The target is an AcrIIA9 family Cas9 inhibitor from Anaerotignum, or possibly one domain of that protein. The site is a short strand with neighbouring loops and helices, where a 76-residue minibinder pairs its own third strand with the target's. Every structure and outcome described here is computed, and none is measured.

Target sequence: MGKIEDAIKKINTEIQKEPSNRYLALVGEHIIDNITSEAAAEKVLKEEKTLAKALGGIQNKASKQKTGNCAVIEDAVVYGWAREYFGLTANPQAPAEEAKKGVCVSLEDFL

Starting binder: QSVFLTAAASRIPGSGEEYLIIYFRAETEKELEEVIKAIEEILKEEKVKNAEEILRIVRETVKKKPGKYFLVFQLN

This is the structural model for those sequences.
């Protein structure tokens, strides 16, 4: 529907503002994969909700889980915190993927 | 050679603090050893103190539960 496309575009726009921030891209792509209904899209489209603020919330929670001077956190937990920030309640099927060391994030949406 | 790992820096607004975030996958003992070597090189390049402690924590955590992780630590 049109809201789903609009929500995806909002997140992609934010990713493209900081193309060197692969962390932001990873979180943003996860959120996009979770925009599976008009209701989810409406929550992502709320003007006050941004990827930057989502990362801030994630960082705050990560700092509380430090062991020594670092935190080692399962990706599902980090992605769950991102979903929580946007008010998303379900995690649809995660796609399988292979990745290479040092691979730069390649985005097709440079419009 | 086929290590799944990527790194990004993140800055906390207002404080000037900078964090390194390393996203990696280690599903086997062989993958874990390869990831540990890659992380060690990054820590050396960034001159991170207590690199041995960070590597120990990563190893212990991943041995308990192989999978995909975000390693987050402060650079400065």
């Amino acid at each position: 529907m049109g809201k789903i496309e609009d929500a995806i575009k909002k997140i992609n726009t934010e990713i493209q503002k900081e193309p060197s921030n692969r962390y932001l891209a990873l979180v943003g792509e996860h959120i996009i994969d979770n925009i599976t209904s008009e209701a989810a899209a409406e929550k992502v489209l709320k003007e006050e909700k941004t990827l930057a603020k989502a990362l801030g919330g994630i960082q705050n929670k990560a700092s509380k889980q430090k062991t020594g001077n670092c935190a080692v956190i399962e990706d599902a937990v980090v992605y769950g915190w991102a979903r929580e920030y946007f008010g998303l309640t379900a995690n649809p099927q995660a796609p399988a993927e292979e990745a290479k060391k040092g691979v730069c994030v390649s985005l097709e949406d440079f419009l | 050679q086929s290590v799944f790992l990527t790194a990004a820096a993140s800055r906390i607004p207002g404080s000037g603090e900078e964090y390194l975030i390393i996203y990696f996958r280690a599903e086997t003992e062989k993958e874990l050893e390869e990831v540990i070597k890659a992380i060690e090189e990054i820590l050396k390049e960034e001159k991170v103190k207590n690199a041995e402690e960070i590597l120990r924590i990563v190893r212990e955590t991943v041995k308990k539960k192989p999978g995909k992780y975000f390693l987050v630590f402060q650079l400065n």

Each round makes one or more swaps in the running best, which is initially the starting binder.

Round 1 makes I54H in the binder's second helix, where isoleucine rests against target C70. Predicted binding is flat against the running best, so the swap is dropped. In a shifted pose, histidine keeps the C70 contact and also reaches target N69, suggesting that this spot accepts a more polar side chain.

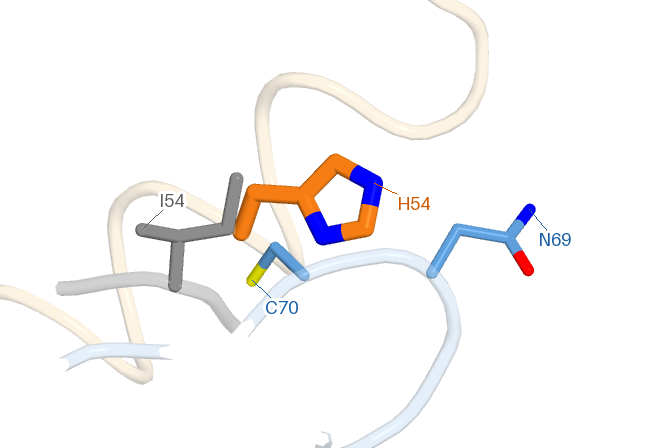
I54H beside target N69 and C70, with the old side chain in gray, the new one in orange and target residues in blue. Here and below, any dashes link polar atoms that lie close in one sampled model; a bond that most other predictions lack is treated as absent in the text.

Round 2 pairs F4Y with A38G. Binder F4, in a loop, touches target A99, while A38 in the first helix has no steady target contact. The pair appears inconsequential for predicted binding and is set aside. The pose moves, and the tyrosine only grazes target L107, so the A99 contact may matter little.

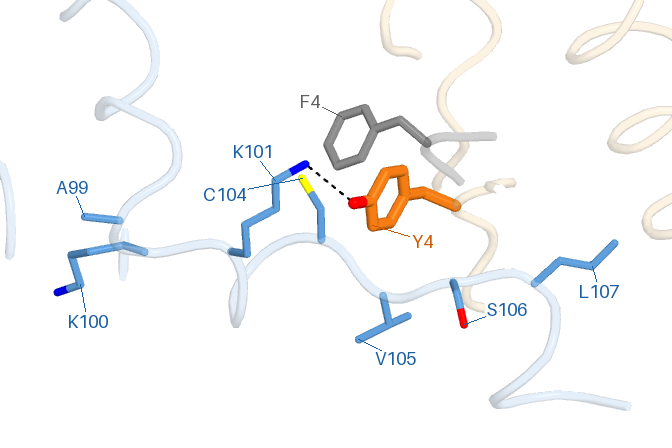
F4Y with target residues including A99, K100 and L107.

Round 3 tries L5K in the binder's first strand, where leucine makes no lasting contact with the target. The computed call is no difference, and leucine stays. Lysine finds no partner either. As the pose adjusts, binder Y23 loses its hydrogen bond to target D75, while binder Q74 gains a backbone bond to target N69; such changes may offset each other.

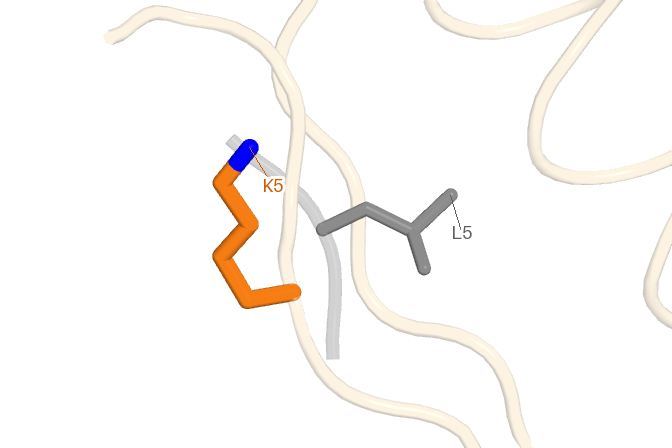
L5K, with the old binder laid onto the new pose and no target residue close enough to draw.

Round 4 makes V3W at a binder loop position with no steady hold on the target. The prediction flags it as probably indistinguishable from the running best, and it is not kept. Despite its size, tryptophan also fails to engage the target. The shifted pose lets binder Q74 hydrogen-bond to target K66 and N69, but separates binder I57 from target C70.

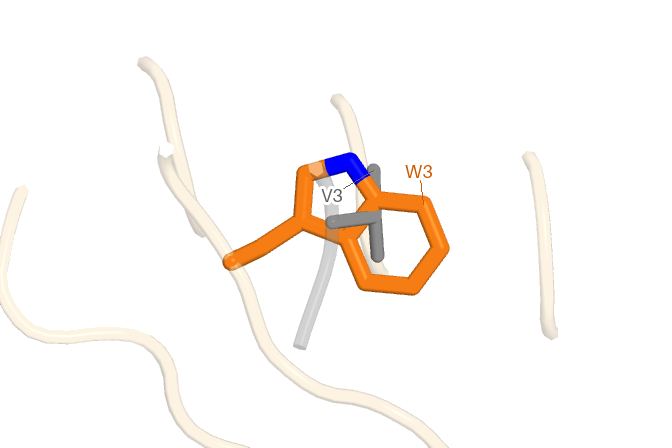
V3W, with the old binder overlaid on the new pose and no target residue within drawing range.

Round 5 combines Y23Q and Y69W. On the binder's second strand, Y23 lies against target L26 and D75 and hydrogen-bonds to D75; on its third, Y69 covers target V72, I73 and E74. Modelled binding is down against the running best, so both tyrosines stay.

Tryptophan covers the same residues as before. Glutamine keeps target L26 but trades D75 for a hydrogen bond to target Y79, and in the altered pose binder F70 loses L26. Poorer packing around L26 is a plausible cause, though neither swap can be blamed alone.

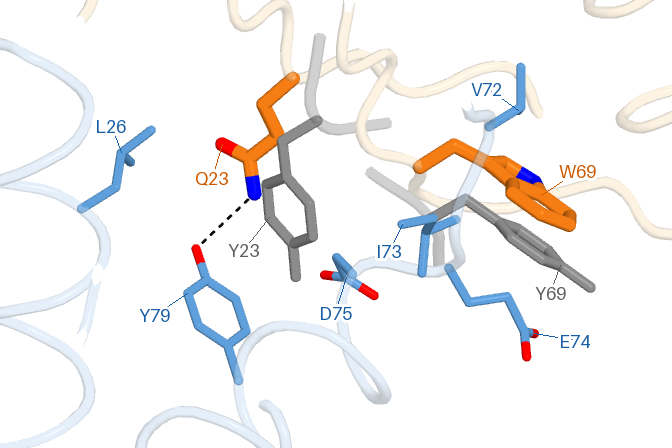
Y23Q and Y69W with target L26, V72, I73, E74, D75 and Y79.

Round 6 joins Y23H, at that same position facing target L26 and D75, with I57Q in the binder's second helix, where isoleucine meets target T67 and C70. Together they appear neutral for predicted binding and are not retained. The pose shifts, but histidine preserves the L26 contact and the D75 hydrogen bond, while glutamine touches T67 and bonds to its backbone. A ring that can donate a hydrogen bond may be a fair substitute for tyrosine here.

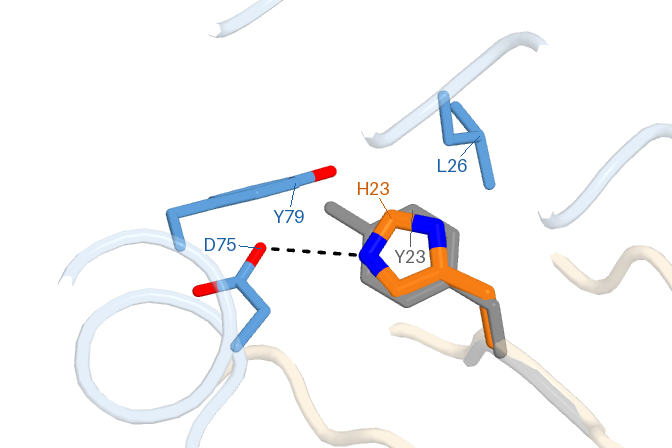
Y23H with target L26, D75 and Y79.

Round 7 makes F70V in the binder's third strand. The phenylalanine sits among target Y23, L26, D75, V78 and Y79, and its backbone bonds to that of target I73. The predicted call is worse, so F70 remains. In a shifted pose, valine keeps the backbone bond but reaches only target Y23 and V78. It is probably too short to fill this largely hydrophobic pocket.

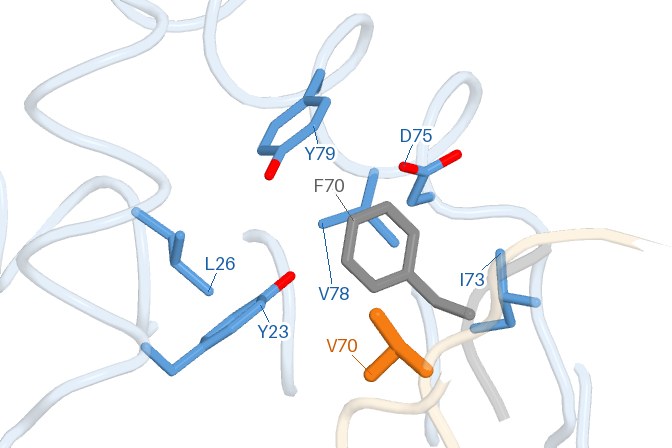
F70V among target Y23, L26, I73, D75, V78 and Y79.

Round 8 tries A9R in the binder's first strand, where alanine has no steady target contact. The prediction flags it as probably tighter, and it becomes the running best. Arginine makes no steady contact itself, but the pose changes: binder Q74 bonds to target K66 and N69, and binder I57 leaves target C70. The same changes accompany V3W without benefit, so the contacts do not explain the gain.

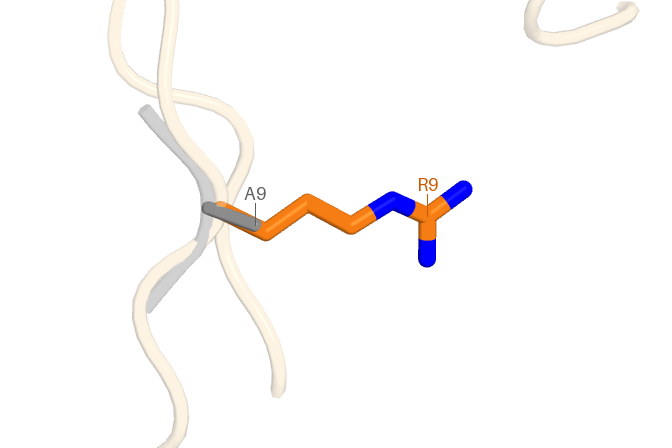
A9R, with the old binder superimposed on the new pose and no target residue near enough to show.

Round 9 makes F70M, replacing the binder ring that lies among target Y23, L26, D75, V78 and Y79. Predicted binding is far down against the running best, and the swap is discarded. The pose moves, and methionine retains the backbone bond and target Y23, V78 and Y79 while losing L26 and D75. A flexible hydrophobic chain seems a poor replacement for a broad, rigid ring.

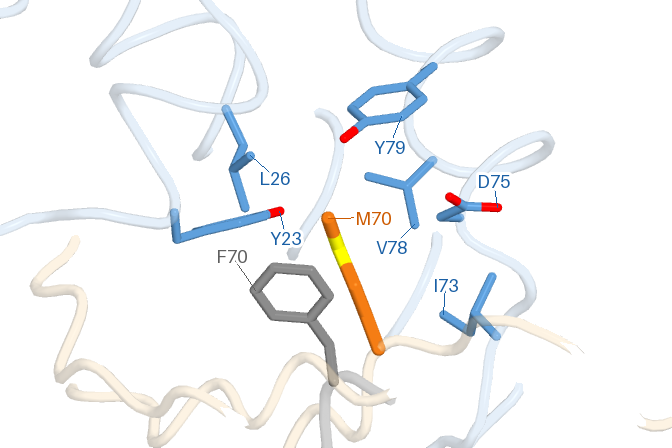
F70M with target Y23, L26, I73, D75, V78 and Y79.

Round 10 applies F70I to the same binder phenylalanine in the same pocket. It appears strongly detrimental to modelled binding and is dropped. Like valine, isoleucine keeps the backbone bond but touches only target Y23 and V78, and the shifted pose also parts binder S10 from target Y23. Shape evidently counts as well as hydrophobicity, and branching near the backbone may fit poorly.

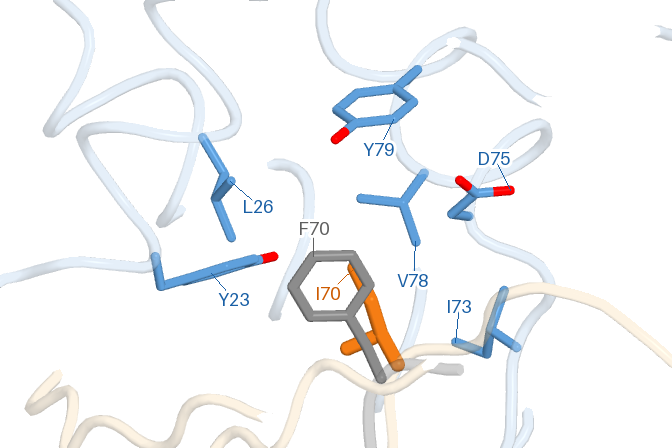
F70I with target Y23, L26, I73, D75, V78 and Y79.

Round 11 couples F24L with F70S. Binder F24, on the second strand, has no lasting target contact, whereas F70 occupies the pocket just described. The computed call is far worse, and neither swap is kept. Leucine stays out of contact. In the rearranged pose, serine holds the backbone bond and both touches and hydrogen-bonds to target Y23, but gives up the rest of the pocket. That loss is the likely cause, although F24L could also disturb the binder's fold.

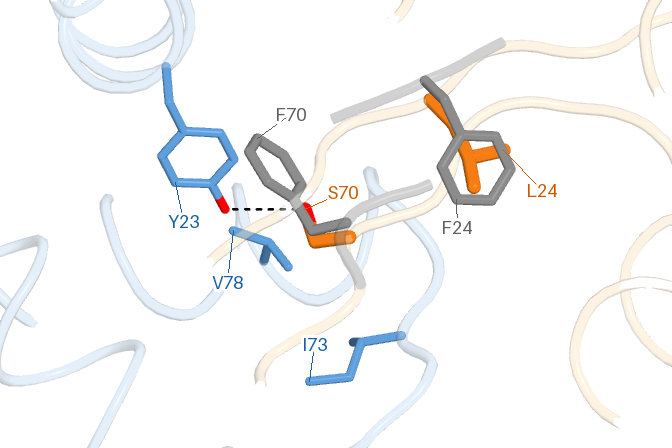
F70S and F24L with target Y23, I73 and V78, the old binder laid onto the new pose.

Round 12 makes V72Y in the binder's third strand, where valine contributes only a backbone hydrogen bond to target A71. The prediction flags it as probably tighter than the running best, and it is carried forward with A9R. Tyrosine keeps that bond, nestles against target Y23, I58, A62, I73 and V78, and hydrogen-bonds to target Y23. A side chain larger than valine may suit this mostly nonpolar surface, though the swap does not show which contacts, if any, are responsible.

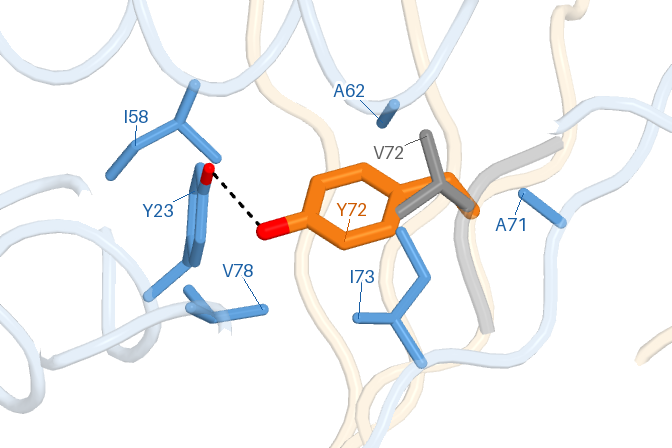
V72Y with target Y23, I58, A62, A71, I73 and V78.

Round 13 combines A7W and F73I. Binder A7, on the first strand, has no steady target contact, while F73 on the third now leans on target N69. Predicted binding is up against the running best, and both swaps are carried forward. Tryptophan makes no lasting contact, and isoleucine merely brushes target N69 and C70. The contacts offer no clear explanation, and neither swap can take the credit alone.

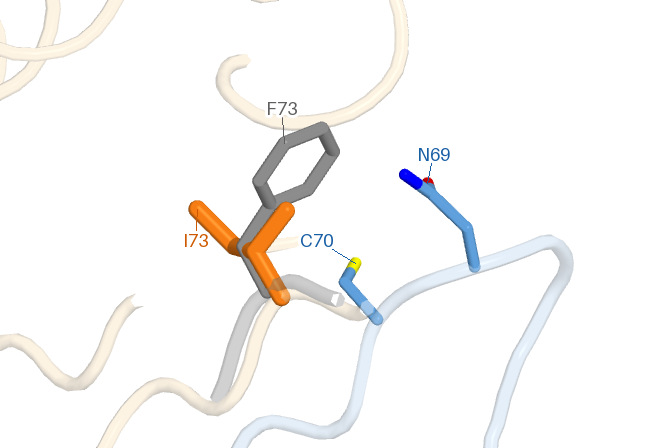
F73I beside target N69 and C70.

Round 14 tries Y69H, where the binder's third-strand tyrosine lies across target V72, I73 and E74. The swap appears inconsequential for computed binding, so tyrosine stays. Histidine touches the same residues, suggesting that a smaller ring covers this stretch of target strand adequately.

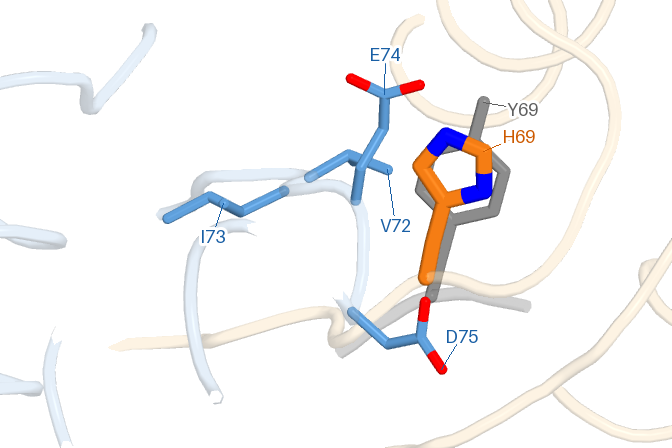
Y69H with target V72, I73, E74 and D75.

Round 15 makes K68R on the binder's third strand. Lysine rests against target D75, forming both a salt bridge and a backbone hydrogen bond with it. The predicted call is no difference, and lysine is retained. Arginine reproduces these interactions, probably because either positive side chain can complement the aspartate.

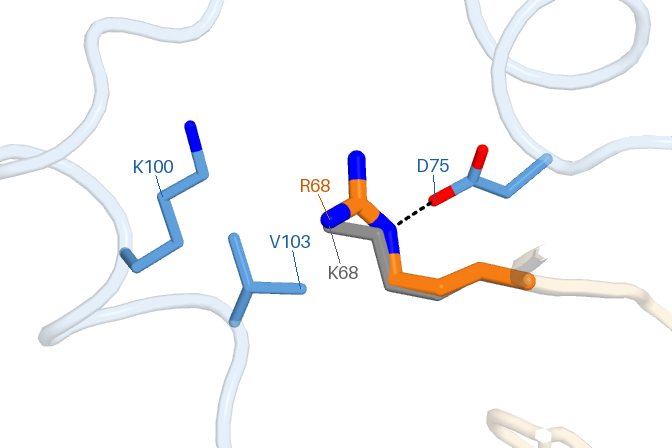
K68R with target D75, K100 and V103, the old binder overlaid on the new pose.

Round 16 makes I57Y in the binder's second helix, where isoleucine touches target T67 and C70 in the running best. The prediction flags the two designs as probably indistinguishable, and the swap is left out. Tyrosine meets the same partners, so there seems to be room for its bulk but little more for it to grip.

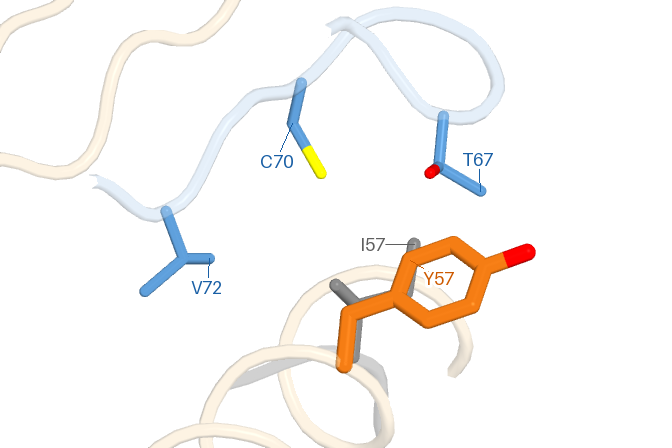
I57Y with target T67, C70 and V72.

Round 17 tries Y19H on the binder's second strand, where tyrosine now only skims target Q59, S63 and K66. Modelled binding is flat against the running best, which is unchanged. Histidine hydrogen-bonds to Q59 and K66. Such polar groups can also bond to water, which may be why pairing them brings no clear gain.

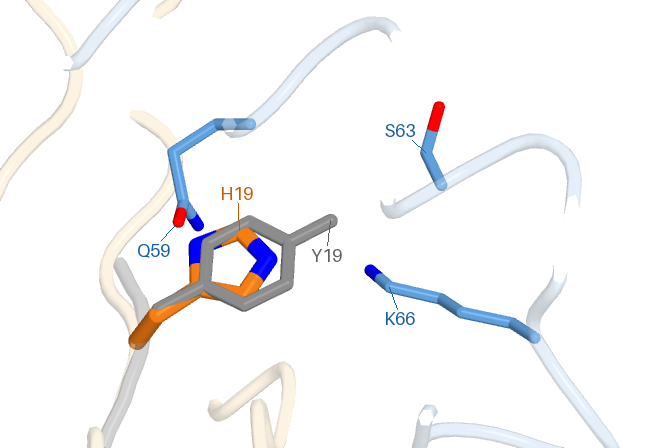
Y19H with target Q59, S63 and K66.

Round 18 makes Y72L. The binder's tyrosine currently contacts target Y23, I58, Q59, A62, I73 and V78, and hydrogen-bonds to target Y23. The swap appears neutral for predicted binding, and tyrosine stays. Leucine retains only the backbone bond to target A71, so the contacts do not explain why it does as well. This cautions against crediting the gain from V72Y to the tyrosine's particular interactions.

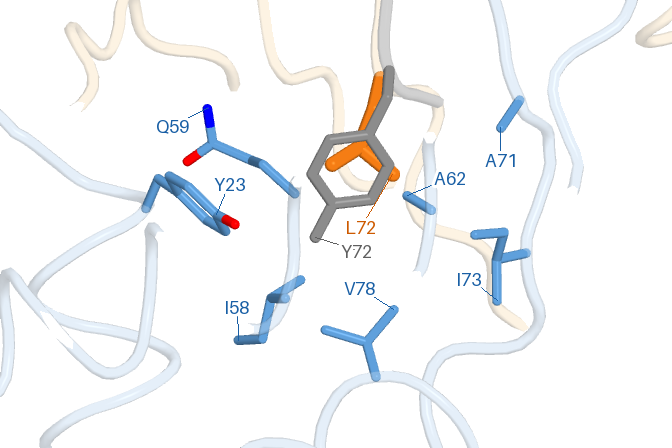
Y72L with target Y23, I58, Q59, A62, A71, I73 and V78.

Round 19 applies F70V to the current running best, whose phenylalanine still sits among target Y23, L26, D75, V78 and Y79. The computed call is far worse, and F70 is kept. Valine holds the backbone bond to target I73 but otherwise touches only V78. The penalty is larger than in round 7, suggesting that the swaps adopted since cannot compensate for a poorly filled pocket.

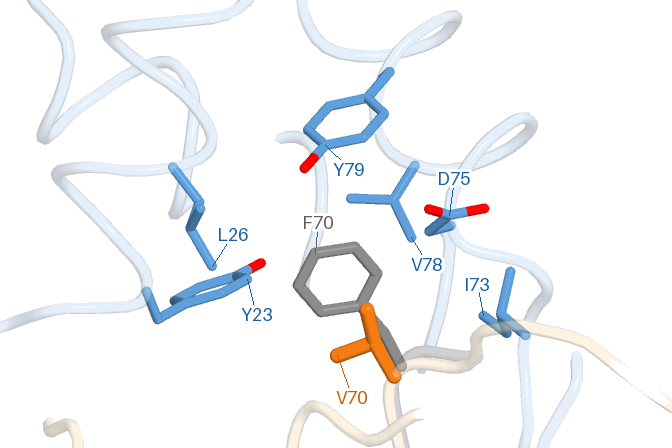
F70V beside target Y23, L26, I73, D75, V78 and Y79.

The best design overall comes from round 13 and carries A7W, A9R, V72Y and F73I. It is predicted to bind far better than the start, and its interface is modelled with confidence.

Final binder: QSVFLTWARSRIPGSGEEYLIIYFRAETEKELEEVIKAIEEILKEEKVKNAEEILRIVRETVKKKPGKYFLYIQLN

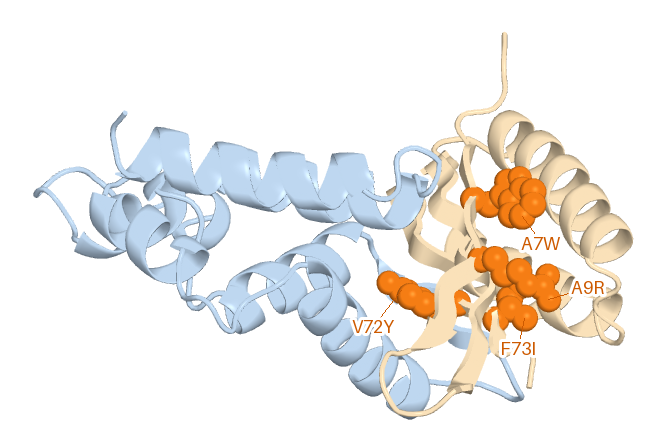
The whole final complex, with the target in pale blue, the binder in pale orange and the side chains that differ from the start as orange spheres.

For this target, the predictions favor a binder strand whose backbone pairs with target D75, I73, A71 and N69 through binder positions 68, 70, 72 and 74. The clearest side-chain preference is phenylalanine at binder position 70, reaching target Y23, L26, D75, V78 and Y79. At binder position 72, tyrosine is favored over valine, with leucine about as good as tyrosine. Lysine or arginine serves at position 68 opposite target D75, and tyrosine or histidine at position 69 along the target strand.

Around that strand, the predictions are consistent with a hydrogen-bonding ring at binder position 23, while positions 19, 54 and 57 tolerate the alternatives tried. They also favor binder R9, and binder W7 together with binder I73, for reasons the contacts leave open. They argue against replacing binder F70 with a smaller or nonaromatic side chain, against combining Y23Q with Y69W, and against assuming that an extra hydrogen bond will improve predicted binding.